# A minibinder against sarcosine oxidase subunit gamma

The chemical problem at this site was to cover greasy and polar surface with the same small protein. Methionine and phenylalanine side chains lay near a loop rich in exposed backbone groups, and the neighboring strands carried charges of both signs. The target was sarcosine oxidase subunit gamma from an Oceanospirillaceae bacterium, possibly just one domain of it. Every structure here was computed, and every verdict on binding came from scoring those predicted interfaces, not from measurement.

Target sequence: MASALEQHFAMPQVFAAVSINEVAATKMWQLEGFASVEAQVAKLTNMAVPSAGKFTEAGDQRVVWQGKDRYFWLTDVTNVDSAEDFFATDQSQGKTQLQVSGADARALLARGIPVELDDAAFAVGDINMTHINHIGVSVMRLADVDEQPVFELWVMRGFAVSLMEFLTASAATLR

The 71-residue starting binder: QVLDLLRRFLDRASLSAEERRALEEQLDYYDKKYPGDPGKLYRAVMSLVEMVDFDNYDLIDEIEELFRRSQ

The predicted pose of the binder on its target:
């Protein structure tokens, strides 16, 4: 599974107080339904289903709210059966996953994102569907690593290079 | 057909040339990935469209109605 970024960037991109890395996803399943989608997601994933604006994690798996009646499931499961009112679509090649981490992660993202990123407004387990420099993203606040903040960005594959160009150019001007 | 429906949507949406090209690539990818499953093609592509063009609610409503009638 070739990354959109593989021929454009070495990973990670490391600056003084921020690191940008691509996440190697196992599978990204788009899960949708008409009614009772939450119950079907719970049954399929054996995970707690997040409320709006949240995601849940268990081991290496994640379930991410992505709007009304839509969830994404990060997992190593390679086949998911369809049901009459429940649809699973392999979106692994539709979106690129980046992680931005370090003491200046918020300062970097604030250069293009309109969403307040302080923990009081955007806590661990929160997701927001927004834009960075006019590029649509989902941004998630993951748990700290080495006591530093971690954010994960999902971007349409076709805009991954443009997003990385913005992020690396912005990071180079920090400090 | 859902492929033609999605292409007509892209013609009418307010997209930059770069946005159009990126969505066309993904449309072609999912068309090949899910031959004979227009529902999965529609759902995958529209999830990406919603990341790009939120302001065109009338067009989105129109394509969803046309898709529902085609099922």
């Amino acid at each position: 599974m070739a990354s959109a970024l593989e021929q454009h960037f070495a990973m990670p991109q490391v600056f003084a107080a921020v690191s940008i890395n691509e996440v190697a996803a196992t599978k990204m399943w788009q899960l949708e339904g008409f009614a009772s989608v939450e119950a079907q997601v719970a049954k399929l994933t054996n995970m707690a289903v997040p409320s709006a604006g949240k995601f849940t994690e268990a081991g290496d798996q994640r379930v991410v709210w992505q709007g009304k009646d839509r969830y994404f499931w990060l997992t190593d499961v390679t086949n998911v059966d369809s049901a009459e009112d429940f649809f699973a679509t392999d979106q692994s090649q539709g979106k690129t996953q980046l992680q931005v981490s370090g003491a200046d992660a918020r300062a970097l993202l604030a250069r293009g994102i309109p969403v307040e990123l302080d923990d009081a407004a955007f806590a661990v387990g929160d997701i927001n569907m927004t834009h960075i420099n006019h590029i649509g993203v989902s941004v998630m606040r993951l748990a700290d690593v080495d006591e530093q903040p971690v954010f994960e960005l999902w971007v349409m594959r076709g805009f991954a290079v443009s997003l990385m160009e913005f992020l690396t150019a912005s990071a180079a001007t920090l400090r | 057909q859902v492929l033609d429906l999605l292409r007509r949507f892209l013609d009418r949406a307010s997209l930059s040339a770069e946005e159009r090209r990126a969505l066309e690539e993904q449309l072609d990818y999912y068309d090949k990935k899910y031959p004979g499953d227009p529902g999965k093609l529609y759902r995958a592509v529209m999830s990406l469209v919603e990341m790009v063009d939120f302001d065109n609610y009338d067009l989105i409503d129109e394509i969803e109605e046309l898709f529902r009638r085609s099922q």

The binder docked mainly through helices 2 and 3. Each variant was built on and compared with the template, meaning the best design up to that point.

## Helix 2 and the R70 edge

The first variant combined E18I and A22M in helix 2, where E18 had rested on target F159 and A22 on target G158. Predicted affinity after the pair was sharply reduced. No reliable pose emerged, so neither mutation could be blamed alone.

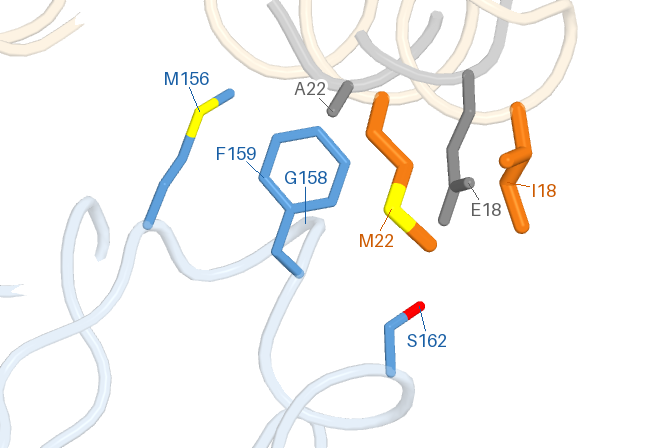
E18I and A22M near target G158 and F159, with the variant laid onto the earlier pose; old side chains are gray, new ones orange and target residues blue. In every panel, a dashed line is a polar contact in that particular model; the description keeps to bonds found in a majority of the models.

E50Y replaced a helix 3 glutamate that had formed a salt bridge with target R70. As a result, some predicted affinity was lost. The tyrosine lay against R70 without pairing with its charge, and binder Y30, K33 and Y34 lost contacts around target T89 and D90. Those more distant losses may have mattered as much as the bridge.

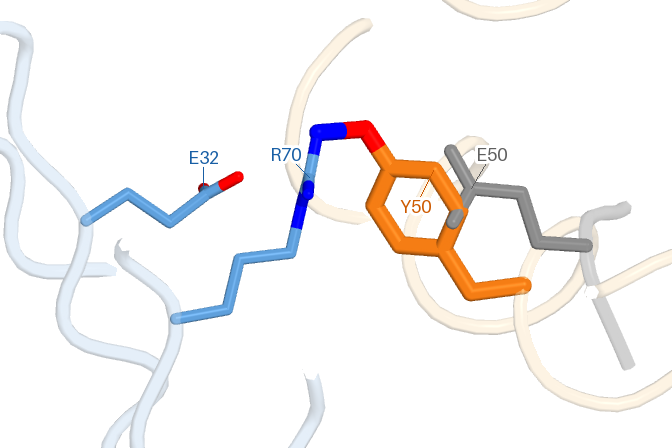
E50Y beside target E32 and R70.

E18Y put an aromatic ring where the glutamate had leaned on target F159. Relative to the template, it seemed to disfavor complex formation in the model. The tyrosine only grazed target G158 and V161, so the larger side chain apparently gave up the F159 contact for little return.

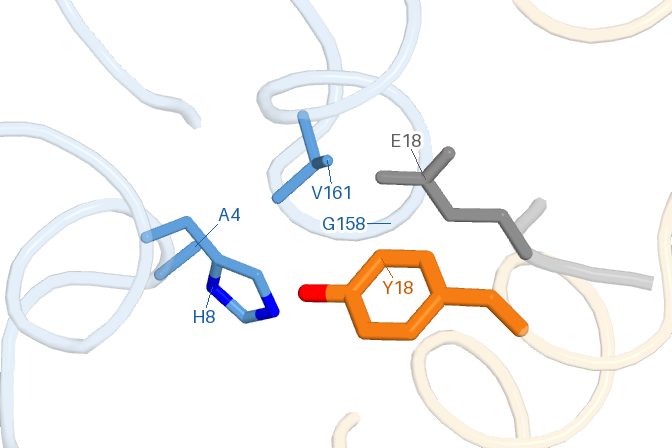
E18Y with target G158 and V161, the old binder laid onto the new pose.

A22D added a charge to the small side chain facing target G158. With it, the binder was predicted to bind far less tightly, and no dependable pose was found. A glycine lets a partner helix come very close, which probably left neither room nor water for a carboxylate.

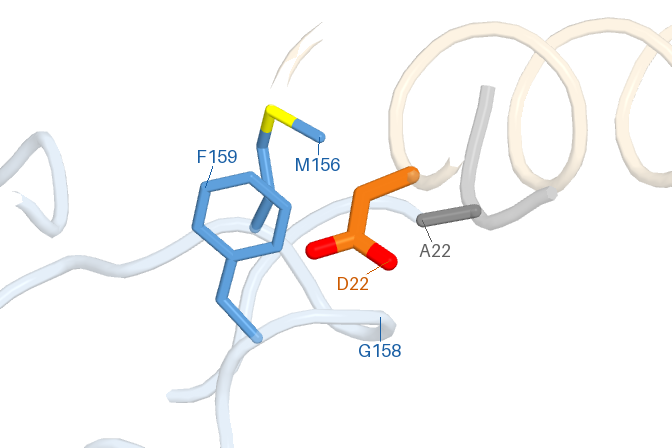
A22D facing target M156, G158 and F159.

E18K came with Q26L, altering both the contact with target F159 and a glutamine hydrogen-bonded to the backbone of target Q93. This variant showed a loss of predicted affinity. Binder K18 hydrogen-bonded to target S162 and L26 settled on target M156, but these evidently did not offset what was given up. The cost could not be divided between the mutations.

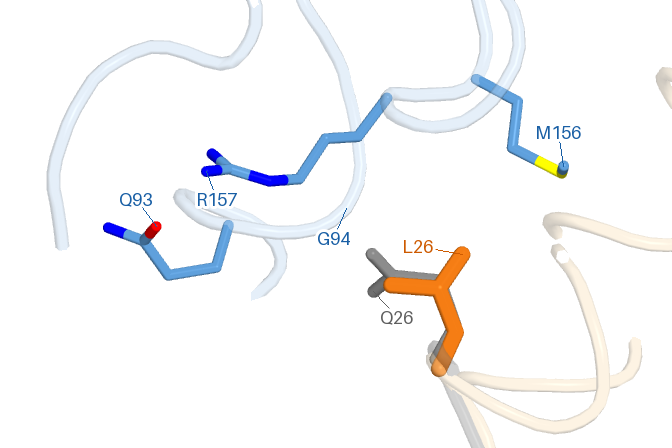
Q26L among target Q93, G94, M156 and R157.

## Helix 4 and the surface around M156

Y57E changed a helix 4 residue that had no steady contact with the target. Predicted affinity rose, and this variant became the template. E57 made no steady contact either, but binder R43 gained a salt bridge to target E32 and binder R68 reached target F34. The effect was presumably indirect, and the contacts did not reveal its route.

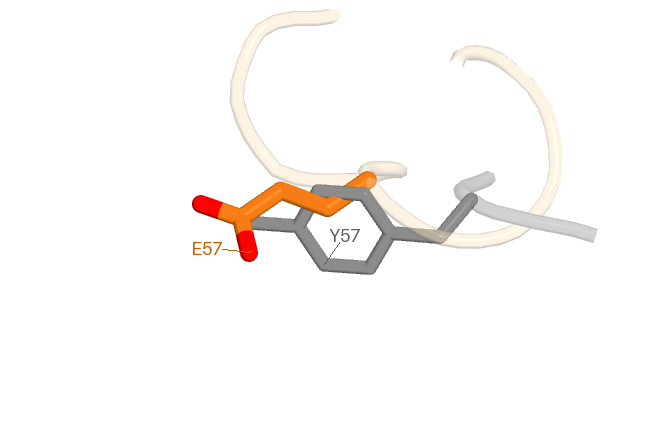
Y57E, with no target residue close enough to be drawn.

A22S was paired with V52M. In this template, A22 sat against target M156 and F159, which the loop residue V52 only brushed. Predicted affinity was greatly reduced. M52 lay against both, but S22 scarcely reached target R157 and G158, and binder E18 came off target F159. Given the aspartate result, polarity at position 22 was the likelier culprit, though this pair could not establish that.

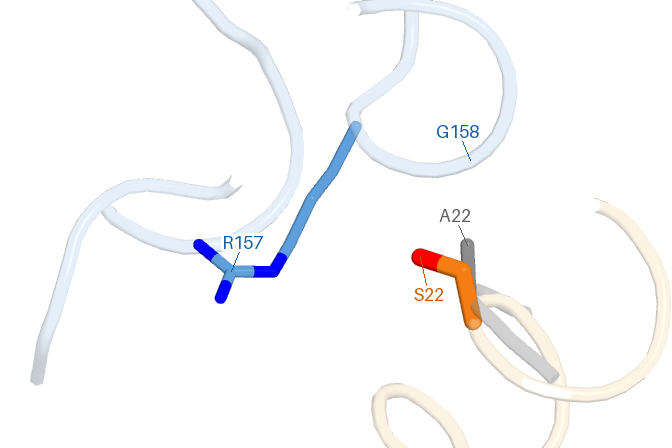
A22S near target R157 and G158, the old binder laid onto the new pose.

L48V shortened a helix 3 side chain that had nestled against target G94, K95 and M156. Much of the predicted affinity was lost as a result, and the model gave no trustworthy pose. Valine branches right beside the backbone and suits helices poorly, so its shape may have been the difficulty.

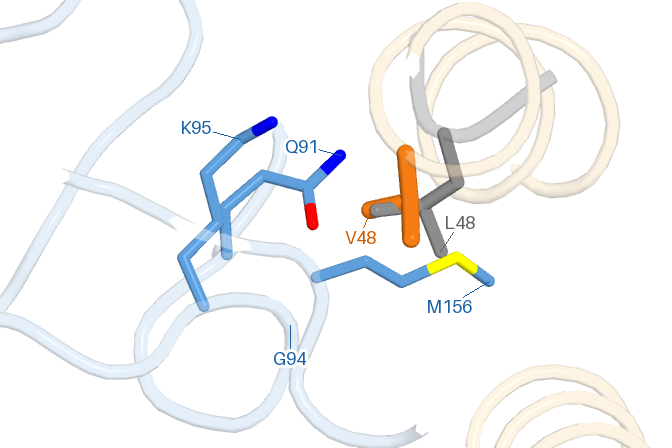
L48V among target Q91, G94, K95 and M156.

A22V enlarged the alanine lying on target M156 and F159 while keeping it nonpolar. The model suggested that this disfavored complex formation. Valine kept both contacts and added target G158, yet binder Y30 lost its hydrogen bond to the target D90 backbone. Even this much bulk may have nudged helix 2 out of place.

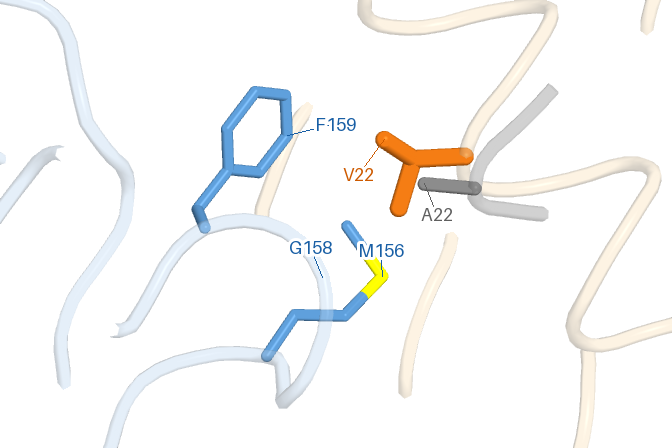
A22V against target M156, G158 and F159.

## The T89–D90 strand and its neighbors

Y34F removed the hydroxyl from a binder loop residue that had lain on target T89 and hydrogen-bonded to the backbone of target D90. The binder appeared to bind much less tightly in the prediction. The ring stayed on T89, but the hydrogen bond vanished, as did the one from binder Y30 to that backbone. The hydroxyl seemed to anchor this end of the interface.

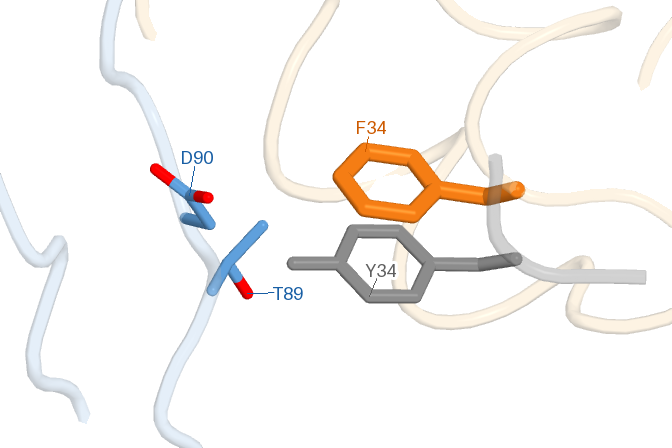
Y34F beside target T89 and D90.

K40A trimmed a helix 3 lysine that had only skimmed target S82, A88 and T89. The variant showed a gain in predicted affinity and became the template. A40 just grazed T89, and binder A22 regained target G158, although several contacts elsewhere disappeared. Replacing a flexible, little-used side chain with helix-favoring alanine may have helped, but the contacts offered no clear explanation.

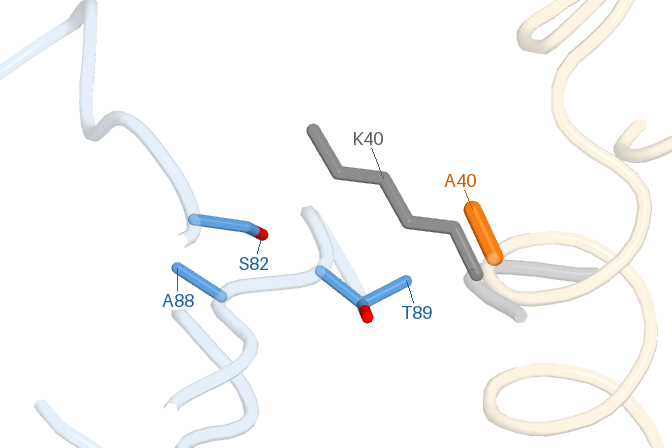
K40A near target S82, A88 and T89.

R43A removed a side chain that had stretched across target E32 and F87, while its backbone hydrogen-bonded to target Q30. Predicted affinity fell steeply. The backbone bond survived, but the packing was gone, and new contacts elsewhere did not compensate. Arginine probably suited this spot because its long chain could cover a ring while its charge stayed near an acid.

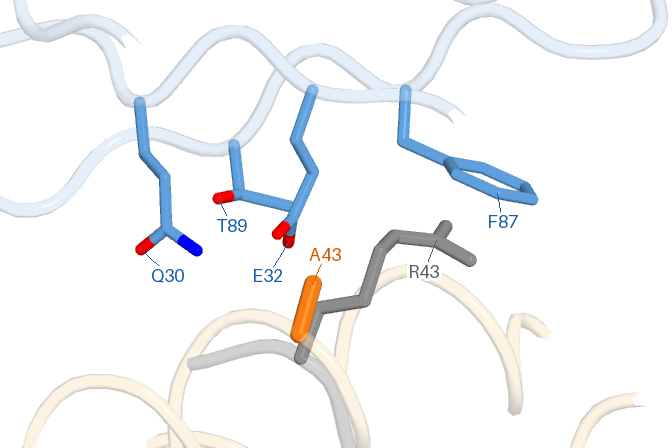
R43A with target Q30, E32, F87 and T89.

Y34F was then made on the template carrying A40, where the tyrosine still touched target T89 and bonded to the target D90 backbone. Predicted affinity was again sharply reduced. Phenylalanine lay against both residues, but the same hydrogen bonds from binder positions 30 and 34 were lost. Ring packing apparently could not replace the hydroxyl.

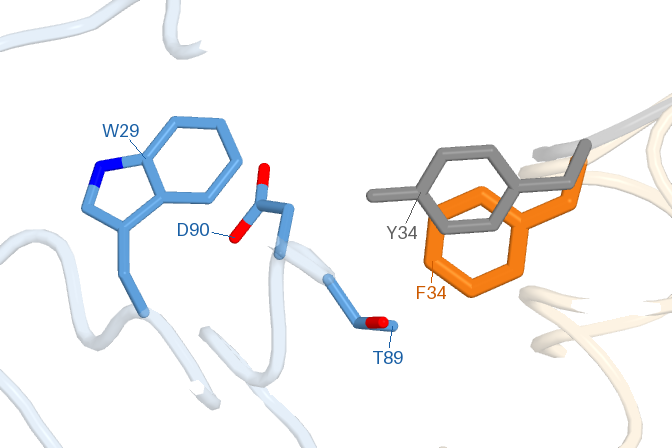
Y34F with target W29, T89 and D90.

## Helix 3 along F87 and K95

G39E and L48D were introduced together. G39 had no steady target contact, whereas L48 lay against target G94, K95 and M156. Predicted affinity was gained, and both mutations passed into the template. E39 rested on target F87, while D48 formed a salt bridge with K95 and still touched M156. Binder E25 and Q26 also gained contacts, though binder Y30 lost its bonds to the target backbone.

Aspartate branches at the same carbon as leucine, so it may have preserved a fit that valine could not, while adding a complementary charge. Replacing glycine may also have steadied helix 3. Neither mutation was tested alone.

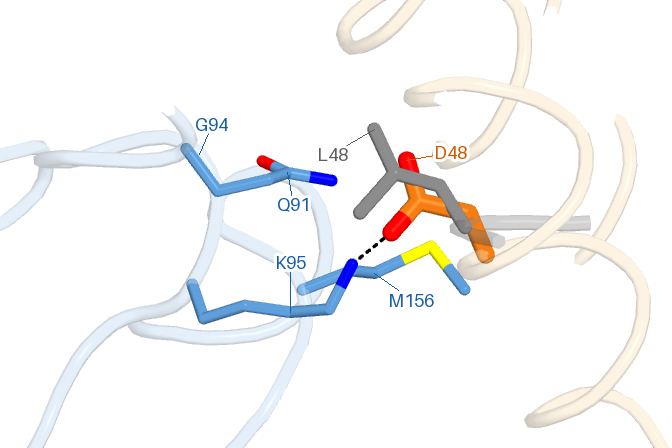
L48D among target Q91, G94, K95 and M156.

## The S92–G94 loop and the rim

Y29F removed the hydroxyl from a ring that touched target M1, Q93, G94 and R157 and hydrogen-bonded to the target S92 backbone. It seemed to leave predicted complex formation essentially unaffected and was not kept. All of the ring's packing remained, while its hydrogen bond and one from binder K33 were lost. Here the ring appeared to do the useful work.

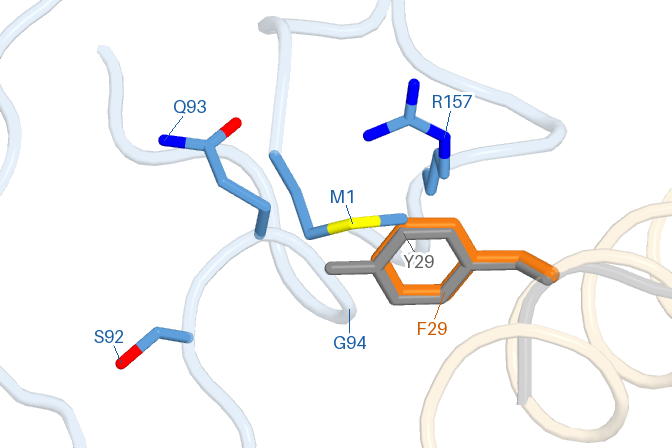
Y29F against target M1, S92, Q93, G94 and R157.

Q26S was combined with E50R. Q26 had bonded to the backbone of target G94, R157 and G158 and lain on M156 and R157, while E50 paired with target R70. The binder was predicted to bind about as tightly, and the template stayed. S26 hardly reached M156, and R50 lay against R70 despite their like charges. A new salt bridge from binder E25 to target R157 may have compensated, but the contacts explained this tolerance poorly.

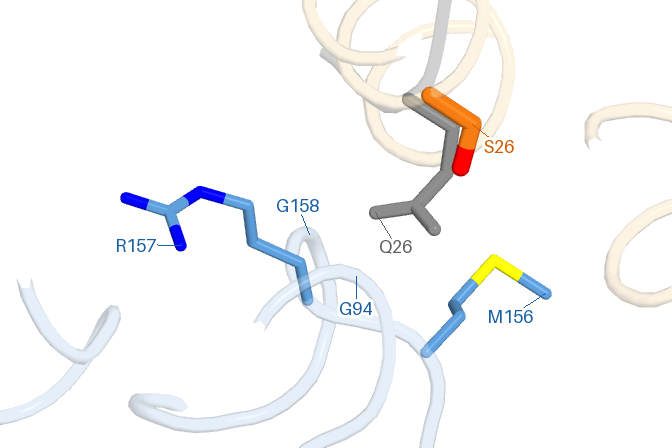
Q26S near target G94, M156, R157 and G158.

V52M, now alone, lengthened a residue that barely reached target M156. The variant showed no real change in predicted affinity and was not retained. M52 packed against M156, while binder E19 lost target F159. This further implicated A22S in the earlier pair, although the template had since changed.

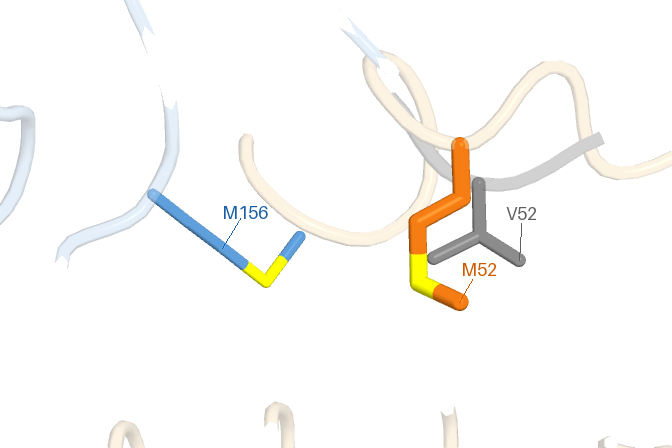
V52M beside target M156.

## What the target wants

The best design carried G39E, K40A, L48D and Y57E. It was predicted to bind far better than the start, with a confidently modelled interface.

Its sequence: QVLDLLRRFLDRASLSAEERRALEEQLDYYDKKYPGDPEALYRAVMSDVEMVDFDNEDLIDEIEELFRRSQ

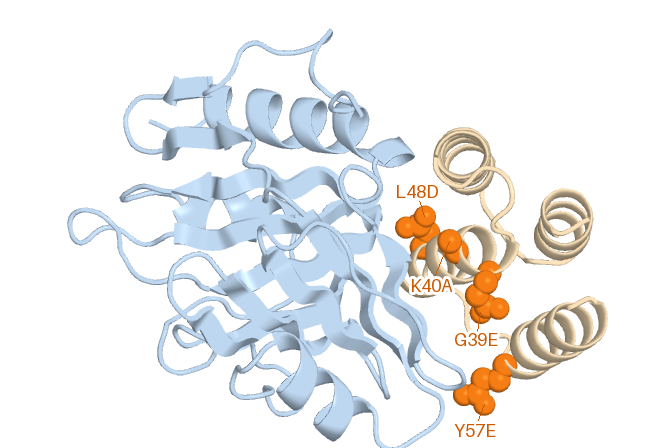
The final complex, with the target pale blue, the binder pale orange and side chains that differ from the start as orange spheres.

The predictions favored a tyrosine at binder position 34 to hydrogen-bond with the target D90 backbone, an arginine at 43 across target E32 and F87, and an alanine at 22 against target G158 and F159. At 48 they accepted leucine and favored aspartate opposite target K95, at least alongside glutamate at 39. Alanine at 40 and glutamate at 57 were preferred despite making little or no contact.

Position 29 accepted either aromatic ring tried, and 52 either valine or methionine. Glutamate remained the best-supported choice at 18 and 50, although the modelled bridge to target R70 and the bonds from binder Q26 could be surrendered together at little apparent cost. Binder Y30, K33, S47 and M51 also lined the interface but were never varied.

The predictions argued against extra bulk or polarity at 22, valine at 48, tyrosine at 18 or 50, and removing either the hydroxyl at 34 or the long side chain at 43.